Substitutions in a nanobody against a gammaproteobacterial phosphatase, and what each one does at the interface

The residue that stands out at this site is a glutamate on a helix, with nonpolar side chains nearby and several nanobody residues around it. The target is a phosphatase from Gammaproteobacteria incertae sedis, and the sequence shown may be one domain of it. All structures and binding outcomes here come from a prediction model; none has been measured in a laboratory.

Target sequence: MTHHFIKNAESVVDGFRSMLDDDVLNAVGEENLGQLQVLIESAITTVVLESMEQVADKIEALGHQVRHDAETYDDNQDLV
Starting nanobody: QVQLQESGGGLVQPGGSLRLSCSASGSGFRLYIMGWYRQALGKQRELVANISPLGTTVYIDSVKGRFTISRDNAKNMVYLQMNSLKPEDTAVYFCNALRYQGIDDLTWESYWGQGTQVTVSS

Folding the sequences together gives this model.
């Protein structure tokens, strides 16, 4: 999973390189393109991990609701 | 919210080595891009090296092969190993932490340490 984030960031930067004239690309320099790649990778990492955490929270809340429903049904069955 | 503290600077002869450390306090260290910047007297602050949360590194050409950035997410530490030091490496070195704030906030936040002096002189 995290290997894909690095590859995705590389691909975006490669796309950017293809849009630039050689003179502009040389002026930007490889160090700055590397910085851009790290920024893109970090942003992808944060967004994906936070989105997964939000989904996990929803799944946990659903699990609690199902357990509560089962306990309520069982209590009603035991009434005397 | 991160607070950064650098250490390990000092005076060293040309060809010598130093290891800079940066201790981060606060939460979320694992998601920060950590970096070292330097500022020589009378010059603008410049990048030296960055390391992403996933370990991707960037170095300026003048330090490639001589400097190595690394991180320890368990200890909230980032390091800069500086070998084969030259007089032109003389500067104040700053630790930097940079993070995209994510889904709830579409901005970048940056934090800086106070700096540590590295002097390379005979």
């Amino acid at each position: 999973m995290t290997h894909h984030f690095i590859k995705n960031a590389e691909s975006v930067v490669d796309g950017f390189r293809s849009m630039l004239d050689d003179d502009v690309l040389n002026a930007v320099g490889e160090e700055n393109l590397g910085q851009l790649q790290v920024l893109i990778e970090s942003a992808i990492t944060t967004v994906v991990l936070e989105s997964m955490e939000q989904v996990a929270d929803k799944i946990e809340a659903l699990g609690h609701q199902v357990r509560h429903d089962a306990e309520t049904y069982d209590d009603n069955q035991d009434l005397v | 919210q991160v607070q950064l503290q650098e250490s390990g600077g000092g005076l060293v002869q040309p060809g010598g080595s130093l290891r800079l450390s940066c201790s981060a306090s606060g939460s979320g260290f694992r998601l920060y891009i950590m970096g070292w910047y330097r500022q020589a007297l009378g010059k603008q602050r410049e990048l030296v090296a960055n390391i992403s949360p996933l370990g991707t590194t960037v170095y300026i050409d003048s330090v490639k092969g001589r400097f190595t950035i690394s991180r320890d997410n368990a200890k909230n530490m980032v390091y800069l190993q500086m070998n084969s030091l030259k007089p032109e490496d003389t500067a104040v070195y700053f630790c930097n932490a940079l993070r995209y704030q994510g889904i709830d906030d579409l901005t970048w936040e940056s934090y800086w340490g106070q700096g540590t002096q590295v002097t390379v002189s005979s």

That glutamate is the target's Glu41. In the starting design, the nanobody's Ser52 and Thr56 hydrogen-bond to it, while Leu54 sits against it and the target's Thr2, Phe5 and Ile6. Further along, the nanobody's Tyr100, Ile103 and Trp108 cover a stretch from the target's Leu39 to Ser51, and Arg99 forms a salt bridge with the target's Glu50. Numbering simply counts along each chain, so it is not a standard antibody scheme. Every step starts from the best design so far, and its substitutions are kept only if the set comes out ahead.

1. Step 1 changes leucine 54 to phenylalanine, isoleucine 103 to threonine and tryptophan 108 to glutamine. The set comes out behind in the prediction, so the start stands. Phe54 keeps all of Leu54's contacts and adds the target's Thr45. Thr103 retains Glu50 and gains a hydrogen bond to Gln54, but loses Val47, Ser51 and the backbone hydrogen bond to Glu50. Gln108 only grazes Leu39, where Trp108 had covered Leu39 and Ala43. A likely reason is that threonine and glutamine offer the target less nonpolar surface.

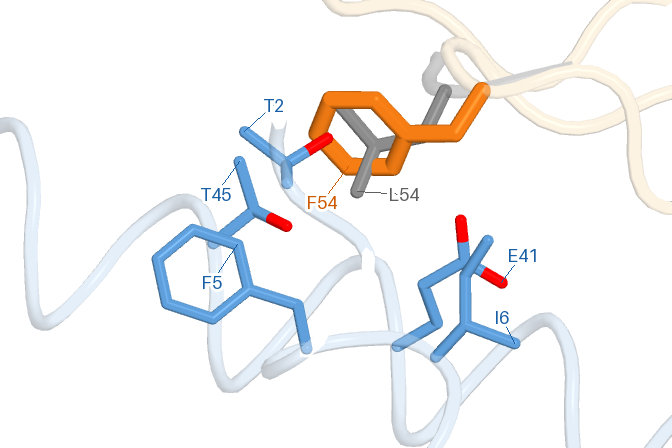
Nanobody leucine 54 to phenylalanine, with the old side chain in gray, the new one in orange and the target's Thr2, Phe5, Ile6, Glu41 and Thr45 in blue. These views use one predicted model apiece and draw its polar contacts as dashes; the text goes by what most predictions agree on, which may be fewer bonds.

2. Step 2 combines leucine 31 to serine, serine 52 to asparagine and glutamine 101 to histidine. Predicted affinity falls by a large margin, and the best design so far is unchanged. Before the change, Ser52 touches the target's Val38 and hydrogen-bonds to Glu41, while Leu31 and Gln101 make only light contact. The model cannot place the new side chains reliably, so the contacts offer no explanation.

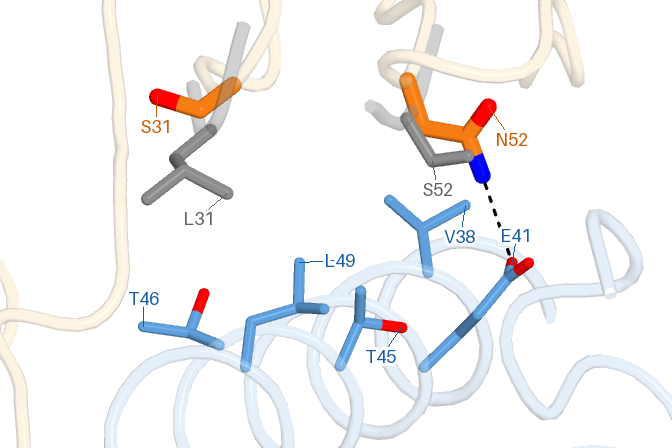
Nanobody serine 52 to asparagine and leucine 31 to serine, near the target's Val38, Glu41, Thr45, Thr46 and Leu49.

3. Step 3 brings asparagine 50 to glycine, serine 52 to histidine and leucine 54 to arginine. This set is predicted to bind far more weakly and is dropped. The old residues supply a hydrogen bond to the target's Gln35 (Asn50), the Ser52 contacts with Val38 and Glu41, and Leu54's nonpolar contacts. The new positions are not reliably modelled. One plausible factor is that a charged arginine suits Phe5 and Ile6 poorly.

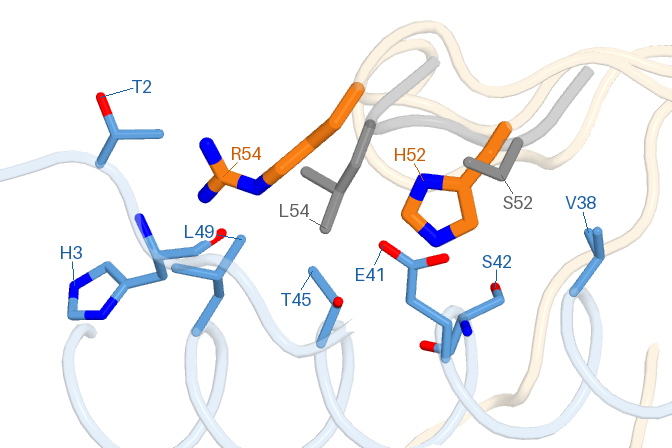
Nanobody leucine 54 to arginine and serine 52 to histidine, near the target's Thr2, His3, Val38, Glu41, Ser42, Thr45 and Leu49.

4. Step 4 makes proline 53 leucine, leucine 106 proline and tryptophan 108 phenylalanine. Together they are predicted to strengthen binding, and all three carry forward. Pro53 only brushes the target's Ser42, whereas Leu53 rests against Glu41, Ser42 and Thr45. Phe108 keeps Leu39 but gives up Ala43, and residue 106 has no steady contact either way. Tyr100 gains a backbone hydrogen bond to Ser42, though Asp104 now lies near Glu50, which has the same charge. Leucine 53's larger nonpolar contact may help, but the three changes are not separated.

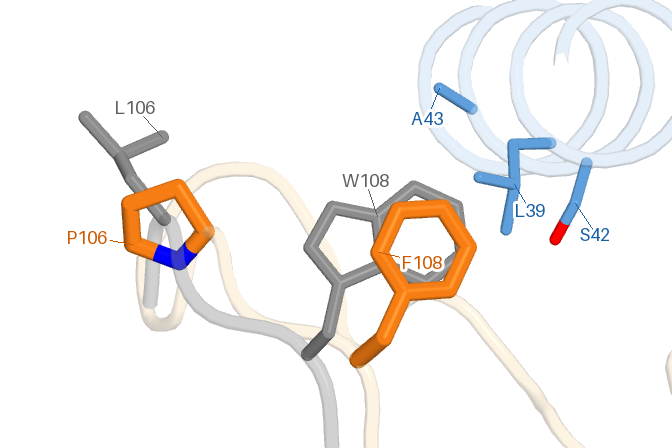
Nanobody tryptophan 108 to phenylalanine and leucine 106 to proline, near the target's Leu39, Ser42 and Ala43.

5. Step 5 tries glycine 28 to serine, leucine 53 back to proline and tyrosine 100 to arginine. It comes out far behind in the prediction, leaving the best design so far in place. Tyr100 had touched the target's Ser42, Ala43, Thr46 and Val47 and hydrogen-bonded to Ser42 through its backbone; Arg100 keeps only Ala43. Pro53 keeps only Ser42, and residue 28 has no steady contact before or after. Swapping an aromatic ring for a charged chain probably costs nonpolar contact here.

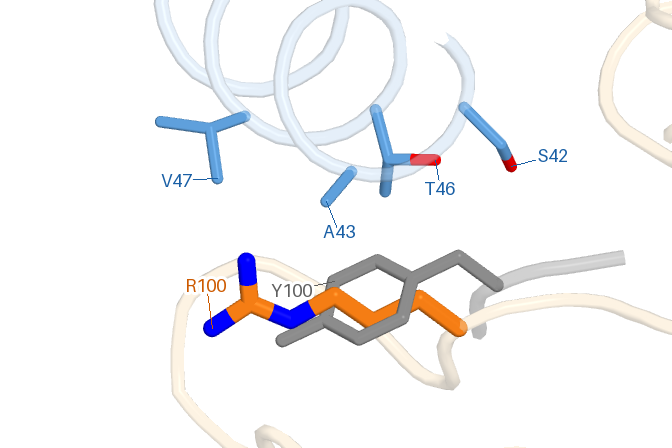
Nanobody tyrosine 100 to arginine, near the target's Ser42, Ala43, Thr46 and Val47.

6. Step 6 consists of leucine 53 to phenylalanine, arginine 99 to tyrosine and tyrosine 100 to asparagine. The prediction is weaker binding, and none of the three is kept. Phe53 has no steady contact, so Leu53's hold on the target's Glu41, Ser42 and Thr45 is gone. Tyr99 loses the light touch Arg99 had on Ser42 and Thr46, and Asn100 reaches only Thr46. Asparagine is smaller and more polar than tyrosine, which may explain part of the loss.

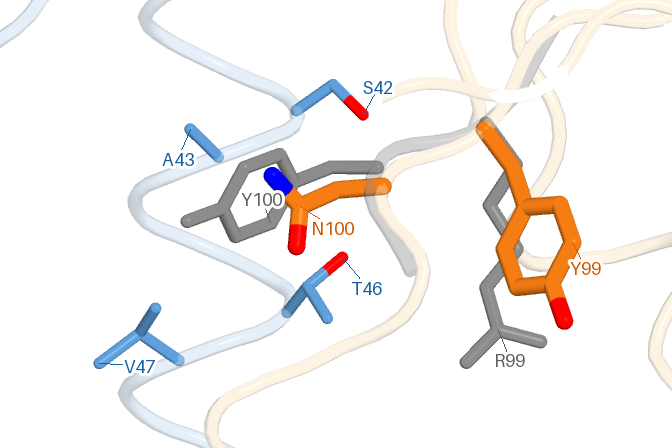
Nanobody tyrosine 100 to asparagine and arginine 99 to tyrosine, near the target's Ser42, Ala43, Thr46 and Val47.

7. Step 7 pairs leucine 31 to phenylalanine with asparagine 50 to arginine and leucine 54 to phenylalanine. Predicted affinity falls sharply, so the previous best remains. Locally the contacts look sound: Phe31 sits against the target's Leu49, Arg50 keeps the hydrogen bond to Gln35, and Phe54 adds Thr2 and Thr45. Elsewhere, Leu53 loses Glu41, and Tyr100 loses Val47 and its backbone hydrogen bond to Ser42. These contacts do not clearly account for so large a drop.

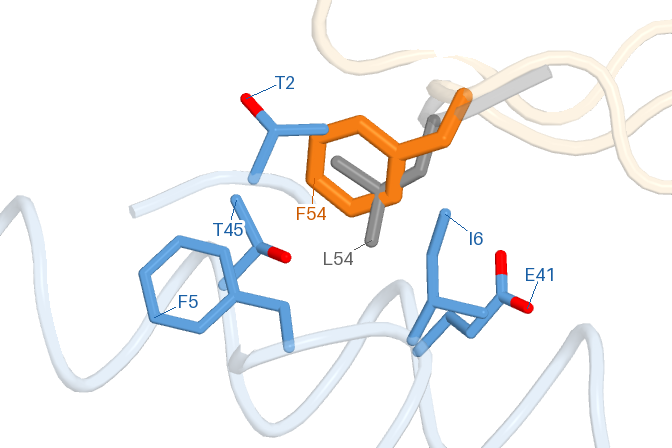
Nanobody leucine 54 to phenylalanine, near the target's Thr2, Phe5, Ile6, Glu41 and Thr45.

8. Step 8 sets tyrosine 100 to arginine, glutamine 101 to glutamate and phenylalanine 108 to tryptophan. It comes out behind in the prediction and is not carried forward. Arg100 touches only the target's Thr46, while Trp108 holds Leu39 and adds Ser42. Glu101 shifts from grazing Thr46 to grazing Glu50. Two negative charges close together there are a possible reason for the loss.

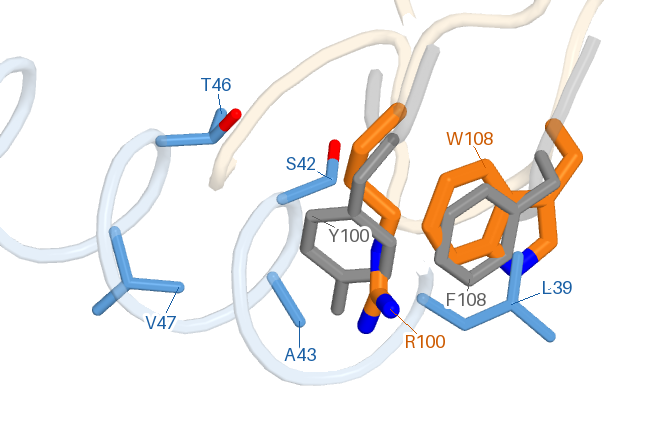
Nanobody tyrosine 100 to arginine and phenylalanine 108 to tryptophan, near the target's Leu39, Ser42, Ala43, Thr46 and Val47.

9. Step 9 turns leucine 31 into proline, asparagine 50 into tyrosine and leucine 53 into tyrosine. The set is predicted to weaken binding greatly, and the best design so far holds. Pro31 does gain contact with the target's Thr45 and Thr46. Tyr50, however, loses the hydrogen bond to Gln35, and Tyr53 loses Leu53's contacts with Glu41, Ser42 and Thr45. Tyrosine is much larger than asparagine and may simply not fit at position 50.

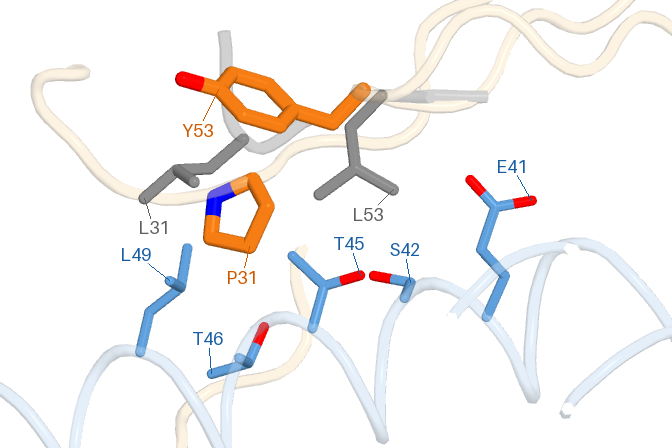
Nanobody leucine 31 to proline and leucine 53 to tyrosine, near the target's Glu41, Ser42, Thr45, Thr46 and Leu49.

10. Step 10 puts phenylalanine at three positions: isoleucine 33, tyrosine 59 and tyrosine 100. Binding is predicted to be much weaker, and the set is discarded. Ile33 had rested against the target's Val38, Leu39 and Ser42, Tyr59 had grazed Glu31, and Tyr100 had covered Ser42 to Val47. None of the new rings is placed with confidence, so the cause stays open.

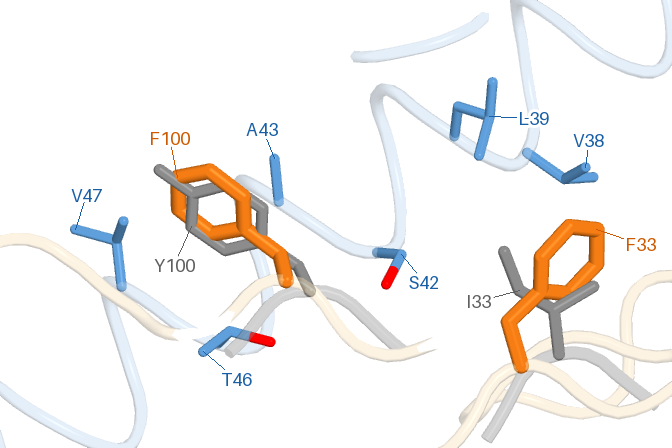
Nanobody tyrosine 100 to phenylalanine and isoleucine 33 to phenylalanine, near the target's Val38, Leu39, Ser42, Ala43, Thr46 and Val47.

11. Step 11 takes asparagine 50 to serine, aspartate 104 to tyrosine and serine 110 to glycine. This design is predicted to bind more tightly, and it becomes the best design so far. Asp104 had sat near the target's Glu50; Tyr104 rests against Glu50 and Gln54 and hydrogen-bonds to Gln54. Ser50 keeps the hydrogen bond to Gln35, which Tyr37 now joins, and residue 110 has no steady contact. Removing a like charge beside Glu50 is a reasonable explanation, though the changes came together.

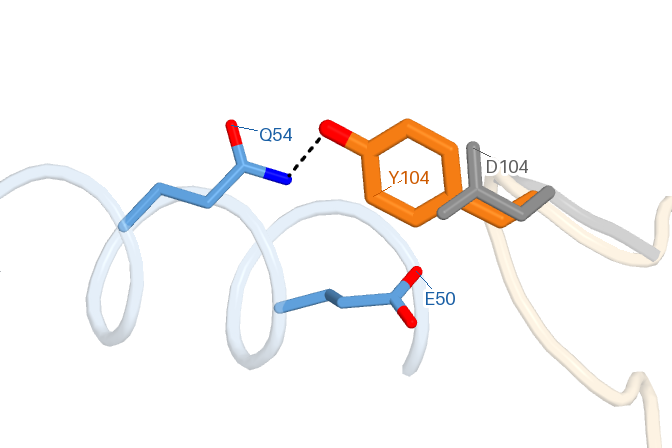
Nanobody aspartate 104 to tyrosine, near the target's Glu50 and Gln54.

12. Step 12 introduces serine 52 to aspartate, isoleucine 103 to aspartate and tyrosine 104 to leucine. Predicted affinity drops by a wide margin, and the step 11 design stays. At stake are Ser52's contacts with the target's Val38 and Glu41, Ile103's with Val47 and Glu50, and Tyr104's with Glu50 and Gln54. The new side chains have no dependable placement, but added negative charge near Glu41 and Glu50 would be expected to repel.

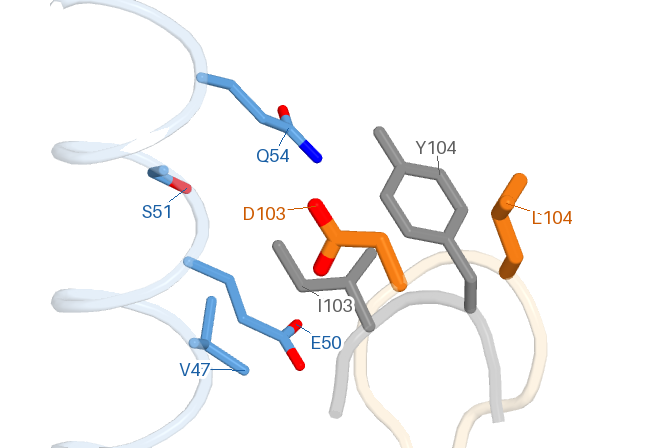
Nanobody isoleucine 103 to aspartate and tyrosine 104 to leucine, near the target's Val47, Glu50, Ser51 and Gln54.

13. Step 13 returns three positions to their starting residues: leucine 53 to proline, tyrosine 104 to aspartate and phenylalanine 108 to tryptophan. It is predicted to bind more weakly, so nothing changes in the best design so far. Pro53 keeps only the target's Ser42, and Asp104 again sits near Glu50 without the contacts to Gln54. Trp108 regains Ala43 alongside Leu39. The returning like charge may contribute.

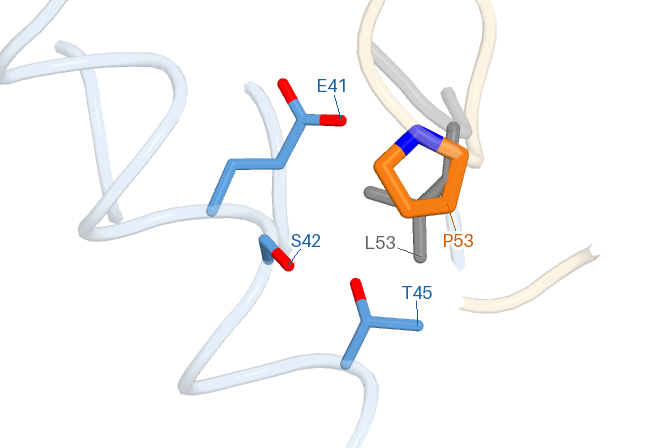
Nanobody leucine 53 to proline, near the target's Glu41, Ser42 and Thr45.

14. Step 14 joins leucine 31 to phenylalanine, leucine 98 to arginine and tyrosine 100 to aspartate. The result is far behind in the prediction, and the set is left out. Phe31 rests against the target's Leu49, and Arg98 grazes Leu39 just as Leu98 did. Asp100 keeps the backbone hydrogen bond to Ser42 and contact with Ala43 and Thr46, but loses Val47. A small charged side chain is probably a poor substitute for tyrosine's ring there.

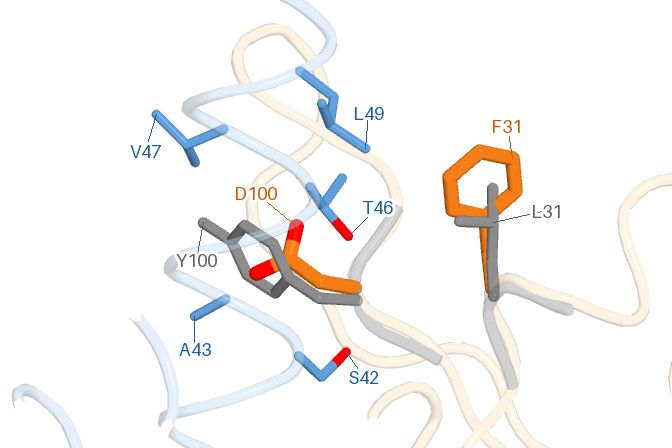
Nanobody tyrosine 100 to aspartate and leucine 31 to phenylalanine, near the target's Ser42, Ala43, Thr46, Val47 and Leu49.

15. Step 15 swaps leucine 31 to alanine, leucine 54 to lysine and phenylalanine 108 to tyrosine. Binding is predicted to weaken substantially, and the best design so far survives. Lys54 stays by the target's Glu41 and meets His4, but leaves Thr2, Phe5 and Ile6. Tyr108 keeps Leu39 and adds a side-chain hydrogen bond to its backbone, while Ala31 only grazes Ser42. Lysine's charge near Glu41 probably does not repay the lost nonpolar contact.

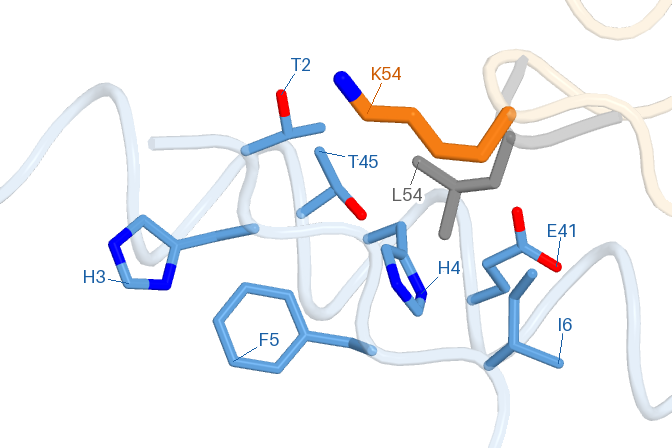
Nanobody leucine 54 to lysine, near the target's Thr2, His3, His4, Phe5, Ile6, Glu41 and Thr45.

16. Step 16 replaces isoleucine 33 with glutamine, tyrosine 100 with serine and tyrosine 104 with methionine. Once more predicted affinity falls far, and the set is rejected. The old residues cover the target's Val38, Leu39 and Ser42 (Ile33), Ala43, Thr46 and Val47 (Tyr100), and Glu50 and Gln54 (Tyr104). The replacements are not placed reliably; a polar glutamine facing Val38 and Leu39 is one possible problem.

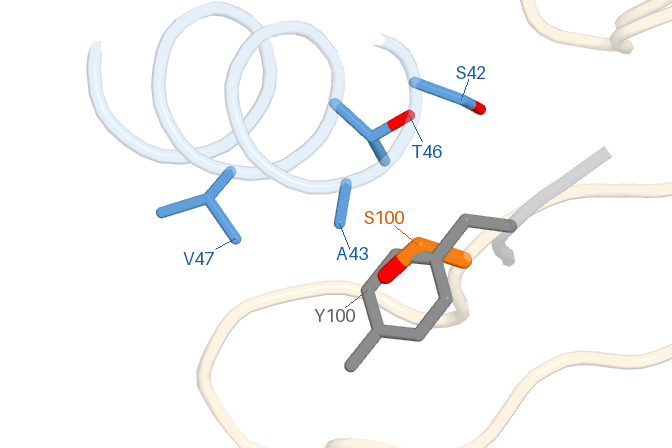
Nanobody tyrosine 100 to serine, near the target's Ser42, Ala43, Thr46 and Val47.

The overall best is therefore the step 11 design, which carries the substitutions from steps 4 and 11. It is predicted to bind far more tightly than the start, with moderate confidence in its modelled interface.

Final nanobody: QVQLQESGGGLVQPGGSLRLSCSASGSGFRLYIMGWYRQALGKQRELVASISLLGTTVYIDSVKGRFTISRDNAKNMVYLQMNSLKPEDTAVYFCNALRYQGIYDPTFEGYWGQGTQVTVSS

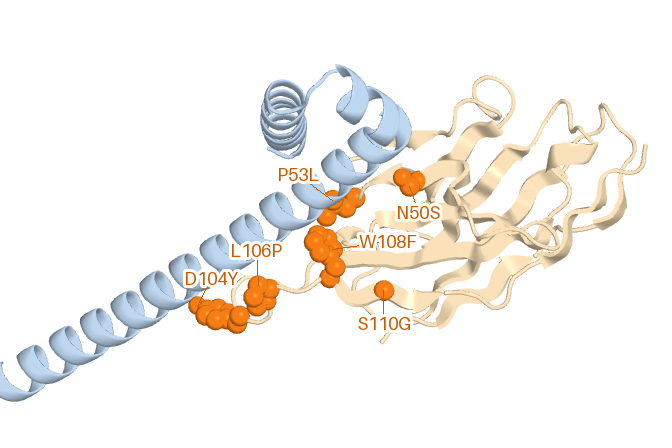
The whole final complex, with the target in pale blue, the nanobody in pale orange and the side chains that differ from the start as orange spheres.

What does this target want from a binder? The predictions favor a nonpolar side chain at nanobody position 54, against the target's Thr2, Phe5, Ile6 and Glu41. Leucine is the safest choice: sets with lysine or arginine fall far behind, and phenylalanine also loses despite good contacts. Leucine is likewise favored at 53, where sets with proline, phenylalanine or tyrosine trail. At 100, tyrosine outlasts arginine, asparagine, phenylalanine, aspartate and serine. Position 50 appears to want a small polar residue that bonds to Gln35, as asparagine and serine do; sets with glycine, arginine or tyrosine do badly. Near the target's Glu50, tyrosine suits 104 and isoleucine suits 103, and added negative charge is best avoided. Phenylalanine at 108 belongs to both winning designs, though its own effect is not isolated. Leu31, Ile33 and Ser52 are also best left alone, since every set that changes them falls far behind, for reasons the contacts leave largely unclear. Because substitutions always came in threes, these are leanings about positions, not proof for any single residue.